# Side-chain substitutions in a minibinder against the Pks15/1 carrier domain

The surface this binder covers is mostly helical and chemically mixed. An exposed leucine and valine sit among acidic and basic side chains, and nearby a proline, a threonine and a phenylalanine form a largely nonpolar patch with an aspartate at its edge. This surface belongs to the carrier domain of the phenolphthiocerol synthesis polyketide synthase type I Pks15/1, from Mycobacterium bovis.

Target sequence: ELLVGLVCLQAAAVLGRPSAEDVDPDTEFGDLGFDSLTAVELRNRLKTATGLTLPPTVIFDHPTPTAVAEYVAQQM

The binder is a helical miniprotein of 83 residues.

Starting sequence: SEEEEQRQALIEAIREAPIEDEAQRERLLEAVDPLRGRLSADELRRLRELMQNGEGRAEAAASIEDLAELFAERPGARERFRQ

Modelled complex:
């Protein structure tokens, strides 16, 4: 339910930012400063945090934190 | 090229890392090959630095395997973050 906050928290950790509030959930990951390496790092962190099997393409297919959170919610 | 230099440095870091599971080392070395031309020199350098740092080595290994899987799954994929 609060999955957007989880995604933003994990994205902040990947980017080395101090808090989830520094990540705008409606900004595309590319505009947040992600590259291919940080995208797979985020996917791996989300896999660990949720226990879900997530496709390696998930950050590419759902390019904002909100979109990823919606996808993850559907998998639960 | 700078990308190839960093890719070779990553390969050497994997060979030199204190990885106890030799099957894992072999899988990592095999996974680096599909990354040719798919990552920037900076991305490769960051992976190498993590592999050389004991605290980040497990994350680097997971990332290498995930990247190889990503590019195998989308062999014609456009790199959204590299436009």
């Amino acid at each position: 339910e609060l999955l957007v906050g989880l995604v933003c928290l994990q994205a902040a950790a990947v980017l080395g930012r101090p808090s989830a509030e520094d990540v705008d959930p409606d900004t595309e990951f590319g505009d947040l400063g992600f590259d291919s390496l940080t995208a797979v790092e985020l996917r791996n962190r989300l896999k660990t945090a949720t226990g879900l099997t997530l496709p390696p393409t998930v950050i590419f297919d759902h390019p904002t934190p909100t979109a990823v959170a919606e996808y993850v919610a559907q998998q639960m | 090229s700078e990308e190839e230099e960093q890719r070779q440095a990553l390969i050497e870091a994997i060979r030199e890392a204190p990885i106890e599971d030799e099957a894992q080392r072999e899988r990592l070395l095999e996974a680096v090959d599909p990354l040719r031309g798919r990552l920037s020199a900076d991305e490769l350098r960051r992976l190498r630095e993590l592999m050389q740092n004991g605290e980040g080595r497990a994350e680097a290994a997971a990332s290498i395997e995930d990247l190889a899987e990503l590019f195998a799954e989308r062999p014609g994929a456009r790199e959204r973050f590299r436009q």

Every statement about binding here comes from a computer's assessment of a predicted interface, so neither structures nor outcomes are measured.

In the starting design, the binder's third helix lies against target Asp35, Ser36 and Leu37. Its fourth helix runs past target Val40 toward Pro56, Thr57 and Phe60, and the loop that follows reaches target Asp61 and Phe29. Each step below makes its substitutions in the best design so far and is judged against that design.

## Step 1: Asp66 to Ser

Changing Asp66 to Ser in the binder's fourth helix is expected to enhance affinity. The aspartate rests against target Val40 and forms a salt bridge with target Arg43. Serine keeps the Val40 contact and hydrogen-bonds to both Arg43 and Asn44 of the target. A small, neutral hydroxyl seems to fit this polar spot better than a carboxylate, even with a positive charge close by. Ser66 is carried forward.

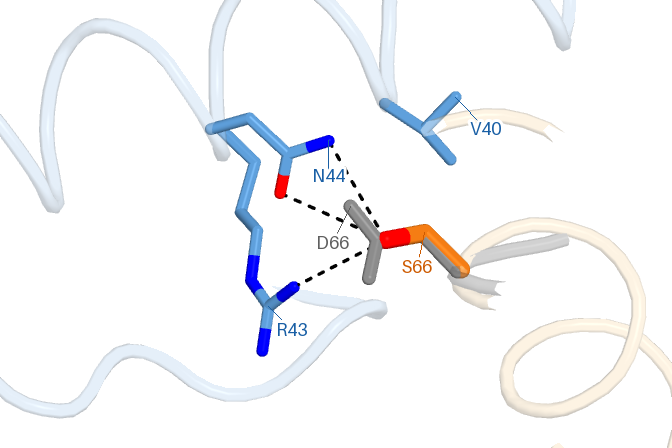
Binder Asp66 to Ser, with the old side chain in gray, the new one in orange, and target Val40, Arg43 and Asn44 in blue. These views use one predicted model apiece and draw its polar contacts as dashes; a bond that most other predictions lack is treated as absent in the text.

## Step 2: Leu50 to Lys

With Leu50 to Lys in the third helix, the design is expected to be a stronger binder. Leucine only grazes target Glu41, and its hydrocarbon side chain has little to offer an acid. Lysine reaches the same glutamate with a positive charge and forms a salt bridge, the likely source of the gain. Lys50 joins Ser66 in the best design so far.

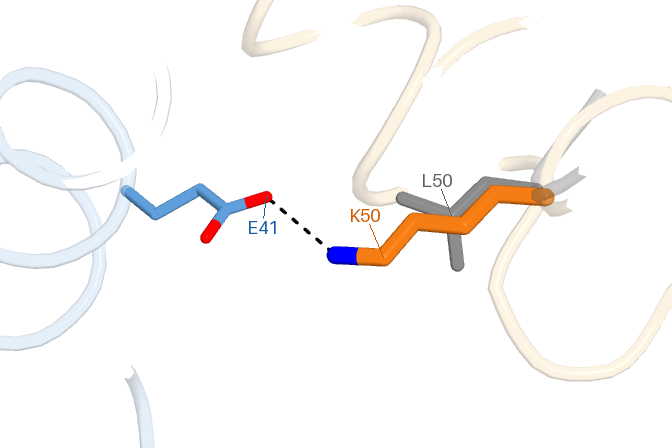
Binder Leu50 to Lys beside target Glu41.

## Step 3: Glu73 to Lys

Reversing a charge in the fourth helix, Glu73 to Lys, leaves predicted affinity about the same. The glutamate has only a marginal contact with target Pro56 and Thr57, and the lysine settles on nothing in the target. Neither finds a charged partner there, which may be why the sign of the charge matters so little. Glu73 stays.

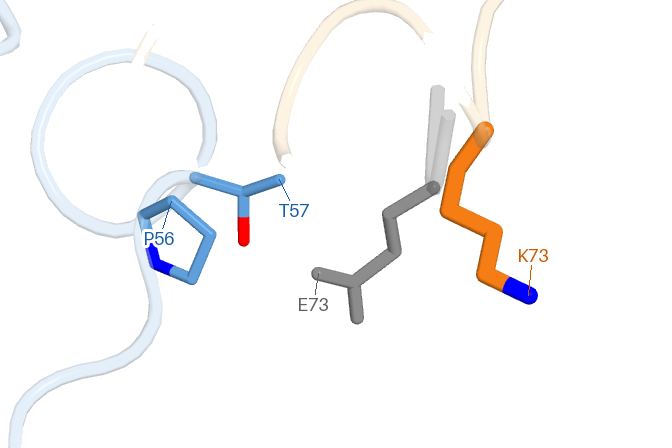
Binder Glu73 to Lys, with target Pro56 and Thr57.

## Step 4: Glu69 to Asp

Glu69 to Asp, also in the fourth helix, is expected neither to help nor to hurt. Both acids lie against target Pro56, so the contact survives shortening the side chain by one carbon, and nothing new forms. The substitution is not kept.

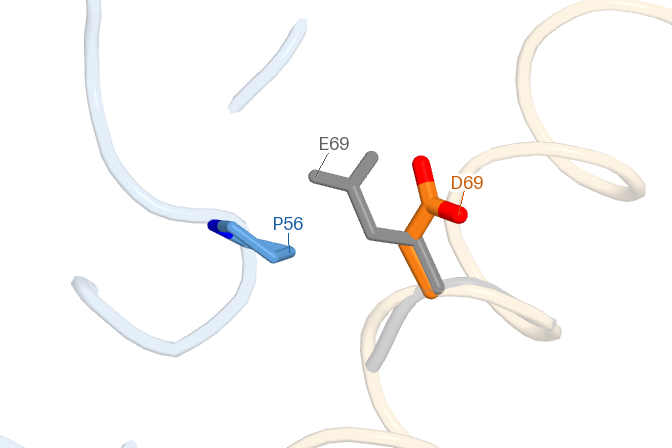
Binder Glu69 to Asp next to target Pro56.

## Step 5: Phe81 to Asn

After Phe81 to Asn in its C-terminal loop, the design is about as likely to bind as before, by the model. The phenylalanine ring nestles among target Phe29, Gly30, Phe34, Asp35, Ala39 and Phe60. Asparagine holds none of these contacts, and binder Ala77 also loses touch with target Phe60.

The contacts do not explain why so large a loss has so little effect. A residue that looks well seated in a predicted structure need not be one the outcome depends on. The best design so far retains Phe81.

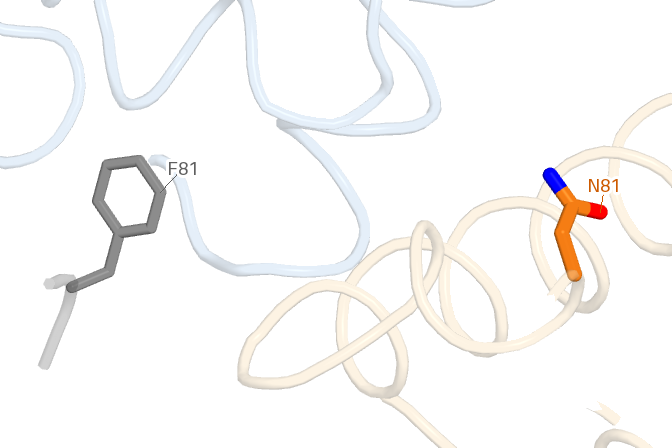
Binder Phe81 to Asn, with the old binder laid onto the new pose and no target residue near enough to be drawn.

## Step 6: Ser66 to Asp

Ser66 to Asp, which restores the starting residue in the fourth helix, is expected to hurt. The salt bridge with target Arg43 returns in place of the hydrogen bonds to Arg43 and Asn44, while the contact with target Val40 persists. This agrees with step 1 and shows that the preference for serine holds with binder Lys50 present. Ser66 remains.

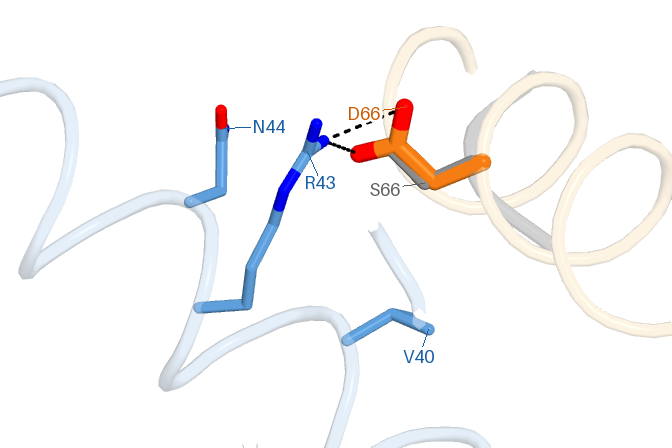
Binder Ser66 to Asp among target Val40, Arg43 and Asn44.

## Step 7: Glu59 to Tyr and Phe81 to Val

Together, Glu59 to Tyr in the fourth helix and Phe81 to Val in the loop are expected to reduce affinity. Glu59 sits near the similarly charged target Glu41, but it also forms a salt bridge with target Arg45. Tyrosine gives up both interactions and merely brushes Arg45. Valine leaves the site the phenylalanine occupies and only skims target Thr57 and Asp61.

Elsewhere in the loop, binder Arg74 loses its salt bridge with target Asp61, Ala77 its contact with target Phe60, and Arg80 its hydrogen bond to the Phe60 backbone. Step 5 suggests that losing the ring is tolerable, but valine is a different replacement, so neither substitution can be singled out. Both are dropped.

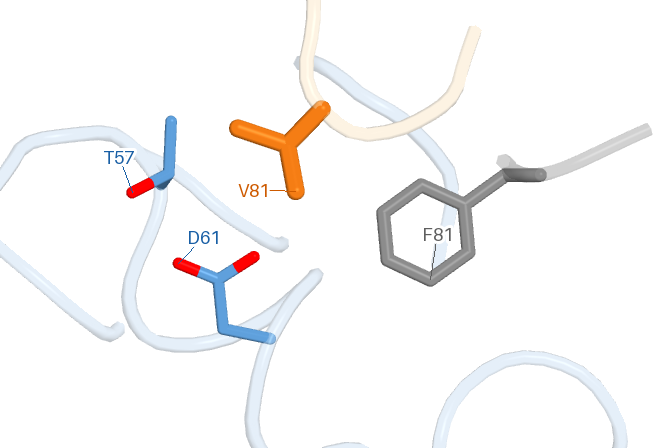
Binder Phe81 to Val, with the old binder laid onto the new pose and target Thr57 and Asp61 drawn.

## Step 8: Arg46 to Lys

Arg46 to Lys in the third helix makes the design less likely to bind, by the model. Arginine forms a salt bridge with target Asp35 while lying along target Leu37. Lysine keeps the Leu37 contact and the positive charge, yet the salt bridge disappears. Arginine's longer reach and broad guanidinium group probably let it serve both neighbours at once. Arg46 is retained.

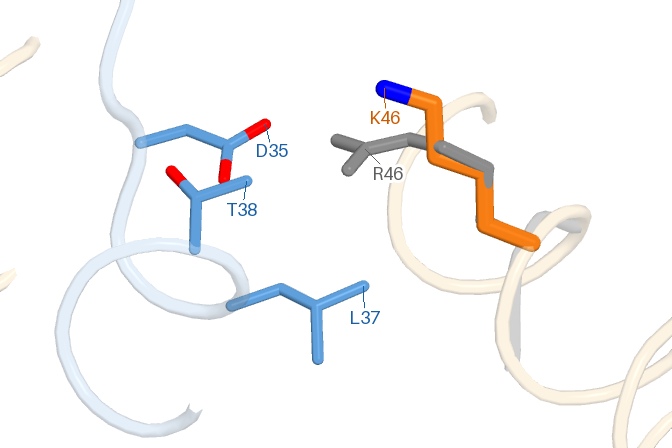
Binder Arg46 to Lys, with target Asp35, Leu37 and Thr38.

## Step 9: Arg46 to Ala and Arg80 to Leu

A weaker binder is expected from Arg46 to Ala in the third helix combined with Arg80 to Leu in the loop. Alanine cannot pair with target Asp35 and hardly reaches Leu37. Leu80 still leans on target Phe60 but lacks arginine's hydrogen bond to that residue's backbone. Binder Asp42 is no longer close to target Asp35, though any relief from that repulsion appears too small to compensate. Step 8 casts suspicion on position 46, but this pair alone cannot separate the effects. Neither substitution is kept.

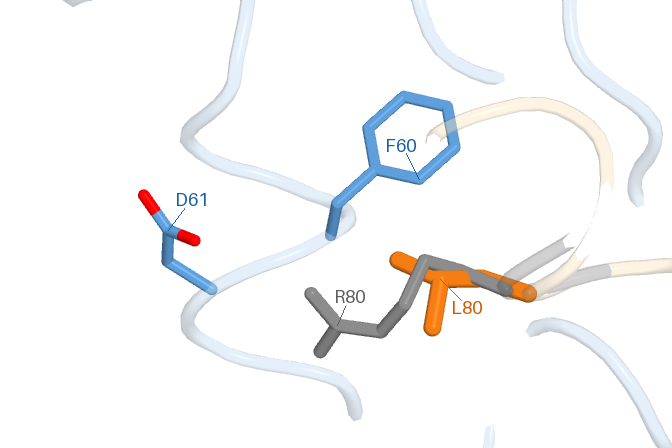
Binder Arg80 to Leu, with target Phe60 and Asp61.

## Step 10: Arg46 to His and Ser63 to Leu

Pairing Arg46 to His in the third helix with Ser63 to Leu in the fourth is expected to reduce affinity sharply. The shorter, usually neutral histidine loses the salt bridge with target Asp35 and most of the contact with Leu37. Ser63 only lightly meets target Leu37, Val40, Glu41 and Asn44, whereas leucine presses against the first three.

Other contacts shift as well. Binder Leu70 gains target Val40 as Ser66 loses it, binder Glu59 loses its salt bridge with target Arg45, and binder Asp42 moves away from target Asp35. The bulkier leucine may unsettle the fourth helix, but its share of the damage is unknown. The pair is set aside.

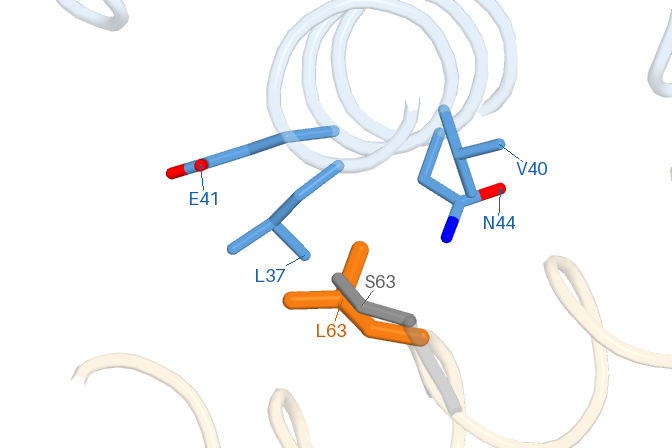
Binder Ser63 to Leu among target Leu37, Val40, Glu41 and Asn44.

## Step 11: Arg46 to Tyr

On its own, Arg46 to Tyr leaves the design far less likely to bind, by the model. Tyrosine lies against target Leu37 and gains a hydrogen bond to target Glu41, but the salt bridge with Asp35 is gone. Binder Glu43 loses its close contact with target Asp35 and its hydrogen bond to the backbone of target Ser36. Meanwhile binder Asp42 withdraws from Asp35, and binder Phe71 comes to touch Ser36.

Every replacement of Arg46 so far loses the same salt bridge, which points to it as the common cause. The disturbance of Glu43 may explain the extra cost here. Arg46 stays.

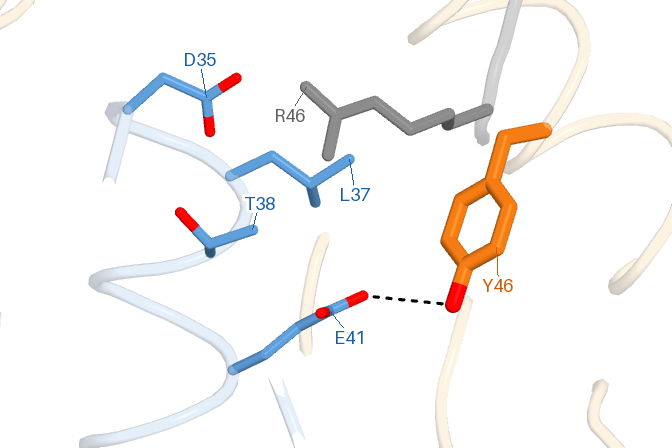
Binder Arg46 to Tyr, with target Asp35, Leu37, Thr38 and Glu41.

## Step 12: Arg80 to Leu

Made alone, Arg80 to Leu in the loop is expected to have little effect on affinity. Leucine preserves the contact with target Phe60, and the lost backbone hydrogen bond appears dispensable. This helps to interpret step 9, where Arg46 to Ala now looks responsible for the decline. The best design so far keeps Arg80.

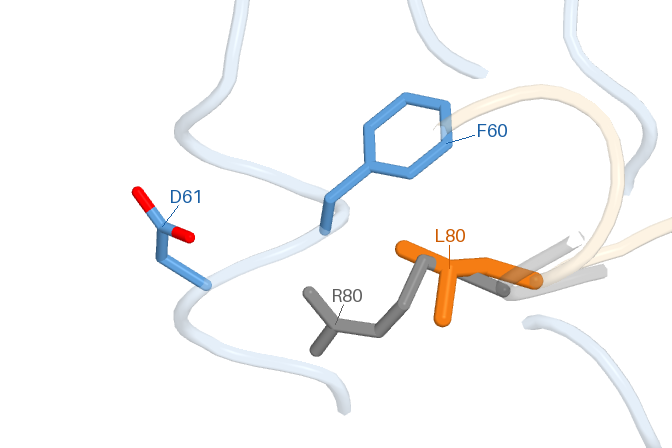
Binder Arg80 to Leu beside target Phe60 and Asp61.

## Step 13: Leu47 to Ile

Leu47 to Ile in the third helix is expected to give a binder of much the same strength. The two side chains are equal in size and differ in where they branch, and each rests on target Leu37. This hydrophobic contact seems to accept either shape. Leu47 is left in place.

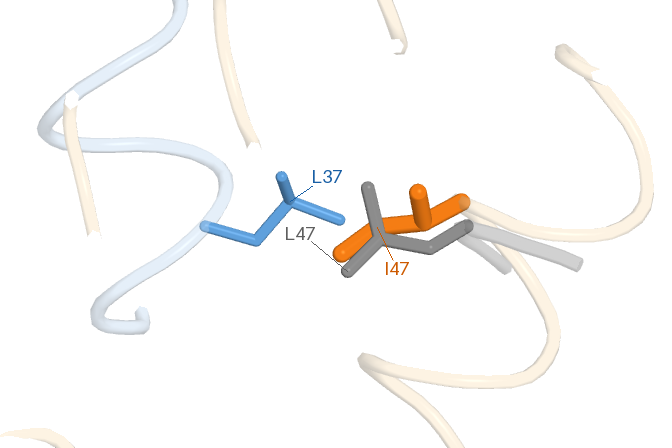
Binder Leu47 to Ile next to target Leu37.

## Step 14: Leu67 to Val and Gln83 to Tyr

The design carrying Leu67 to Val in the fourth helix and Gln83 to Tyr at the C-terminus is expected to be a much weaker binder. Leu67 spans target Ser36, Leu37 and Val40, while the shorter valine reaches only Val40. Gln83 has no lasting hold on the target, and tyrosine adds a contact with target Gly30.

A plausible reading is that a gap in the middle of the interface costs more than a contact at the chain's end can repay. Valine also suits helices less well than leucine. Neither substitution is tested alone, however, and both are discarded.

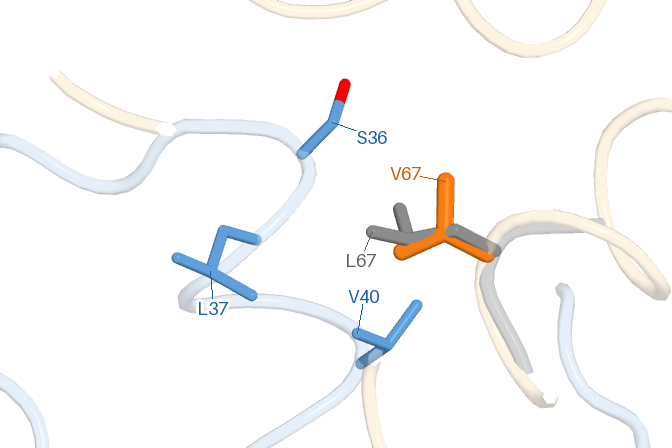
Binder Leu67 to Val, with target Ser36, Leu37 and Val40.

## Step 15: Glu73 to Val and Arg74 to Met

Glu73 to Val and Arg74 to Met, where the fourth helix gives way to the loop, are together expected to help. Valine, like the glutamate, only grazes target Pro56 and Thr57. Methionine gives up arginine's salt bridge with target Asp61, keeps the contact with Thr57 and adds one with Phe60. Binder Leu70 also comes to rest against target Val40.

A flexible, nonpolar side chain may suit this patch better than a charged one. The contacts change more at position 74, but the credit belongs to the pair, and both are carried forward.

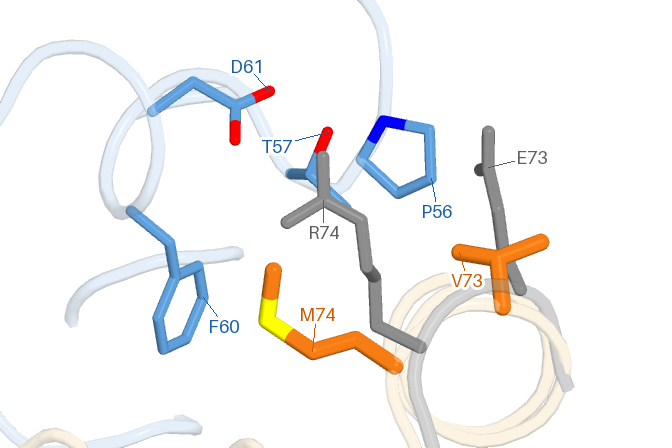
Binder Arg74 to Met and Glu73 to Val, with target Pro56, Thr57, Phe60 and Asp61.

## Step 16: Gly76 to Asp

Predicted affinity holds roughly steady with Gly76 to Asp in the loop. Neither residue engages the target consistently. Binder Arg80 loses its hydrogen bond to the backbone of target Phe60, and as in step 12 that loss seems to matter little. Gly76 stays.

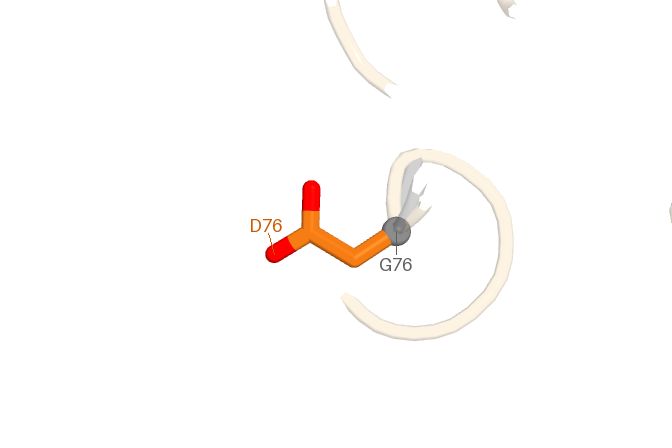
Binder Gly76 to Asp, with no target residue near enough to be drawn.

## Step 17: Ala62 to Gln

Ala62 to Gln in the fourth helix leaves the design about equally likely to bind, by the model. Alanine scarcely reaches target Asn44, and the longer glutamine lies against it. No hydrogen bond appears between their amides, which may be why the added contact brings no clear benefit. Ala62 is retained.

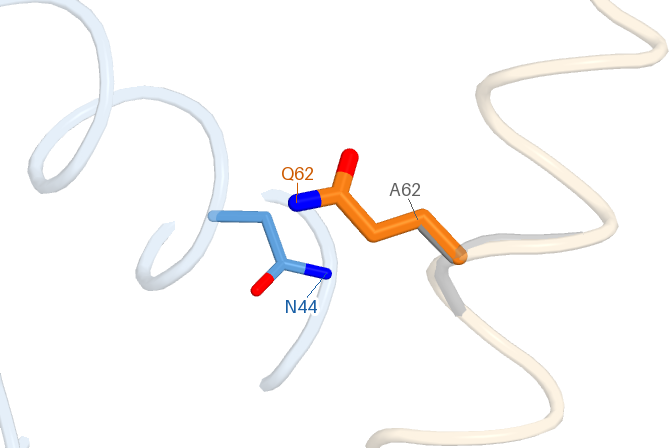
Binder Ala62 to Gln beside target Asn44.

## The final design: Leu50 to Lys, Asp66 to Ser, Glu73 to Val and Arg74 to Met

The best design overall is the one reached in step 15. It is expected to be a far stronger binder than the starting design, and its interface is predicted with confidence.

Final sequence: SEEEEQRQALIEAIREAPIEDEAQRERLLEAVDPLRGRLSADELRRLREKMQNGEGRAEAAASIESLAELFAVMPGARERFRQ

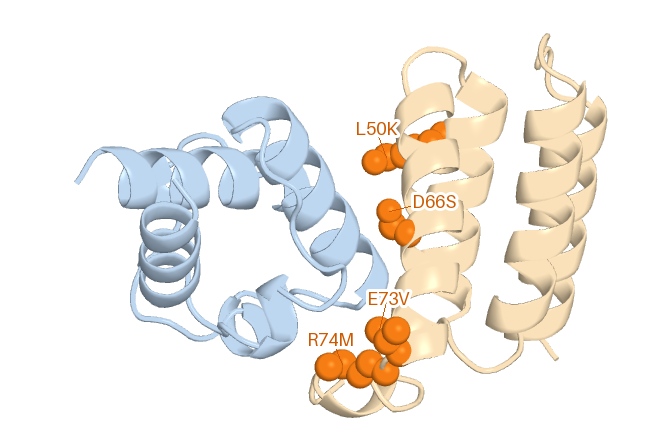
The whole final complex, with the target in pale blue, the binder in pale orange, and the side chains that differ from the start as orange spheres.

## What this target wants from a binder

The predictions favor a nonpolar centre bordered by well-placed polar groups. Binder Leu47 and Leu67 cover target Leu37, while Leu67 and Leu70 cover target Val40. Isoleucine serves about as well at position 47, but leucine is the safer choice at 67. Over target Pro56, Thr57 and Phe60, where Leu70 also sits, the predictions prefer the nonpolar pair Val73 and Met74 to the original charged pair.

Along the border, they favor arginine at binder position 46 to pair with target Asp35, lysine at 50 to pair with target Glu41, and serine at 66 to hydrogen-bond with target Arg43 and Asn44. The hydrogen bonds from binder Glu43 to the target backbone and the salt bridge from binder Glu59 to target Arg45 may also be worth preserving, though neither is tested in isolation. Single substitutions at binder positions 62, 69, 73, 76, 80 and even 81 make little predicted difference.

The clearest things to avoid, by the model, are replacing Arg46, even with lysine, and putting aspartate at 66. Valine at 67, leucine at 63 and tyrosine at 59 also call for caution, although each appears only alongside another substitution.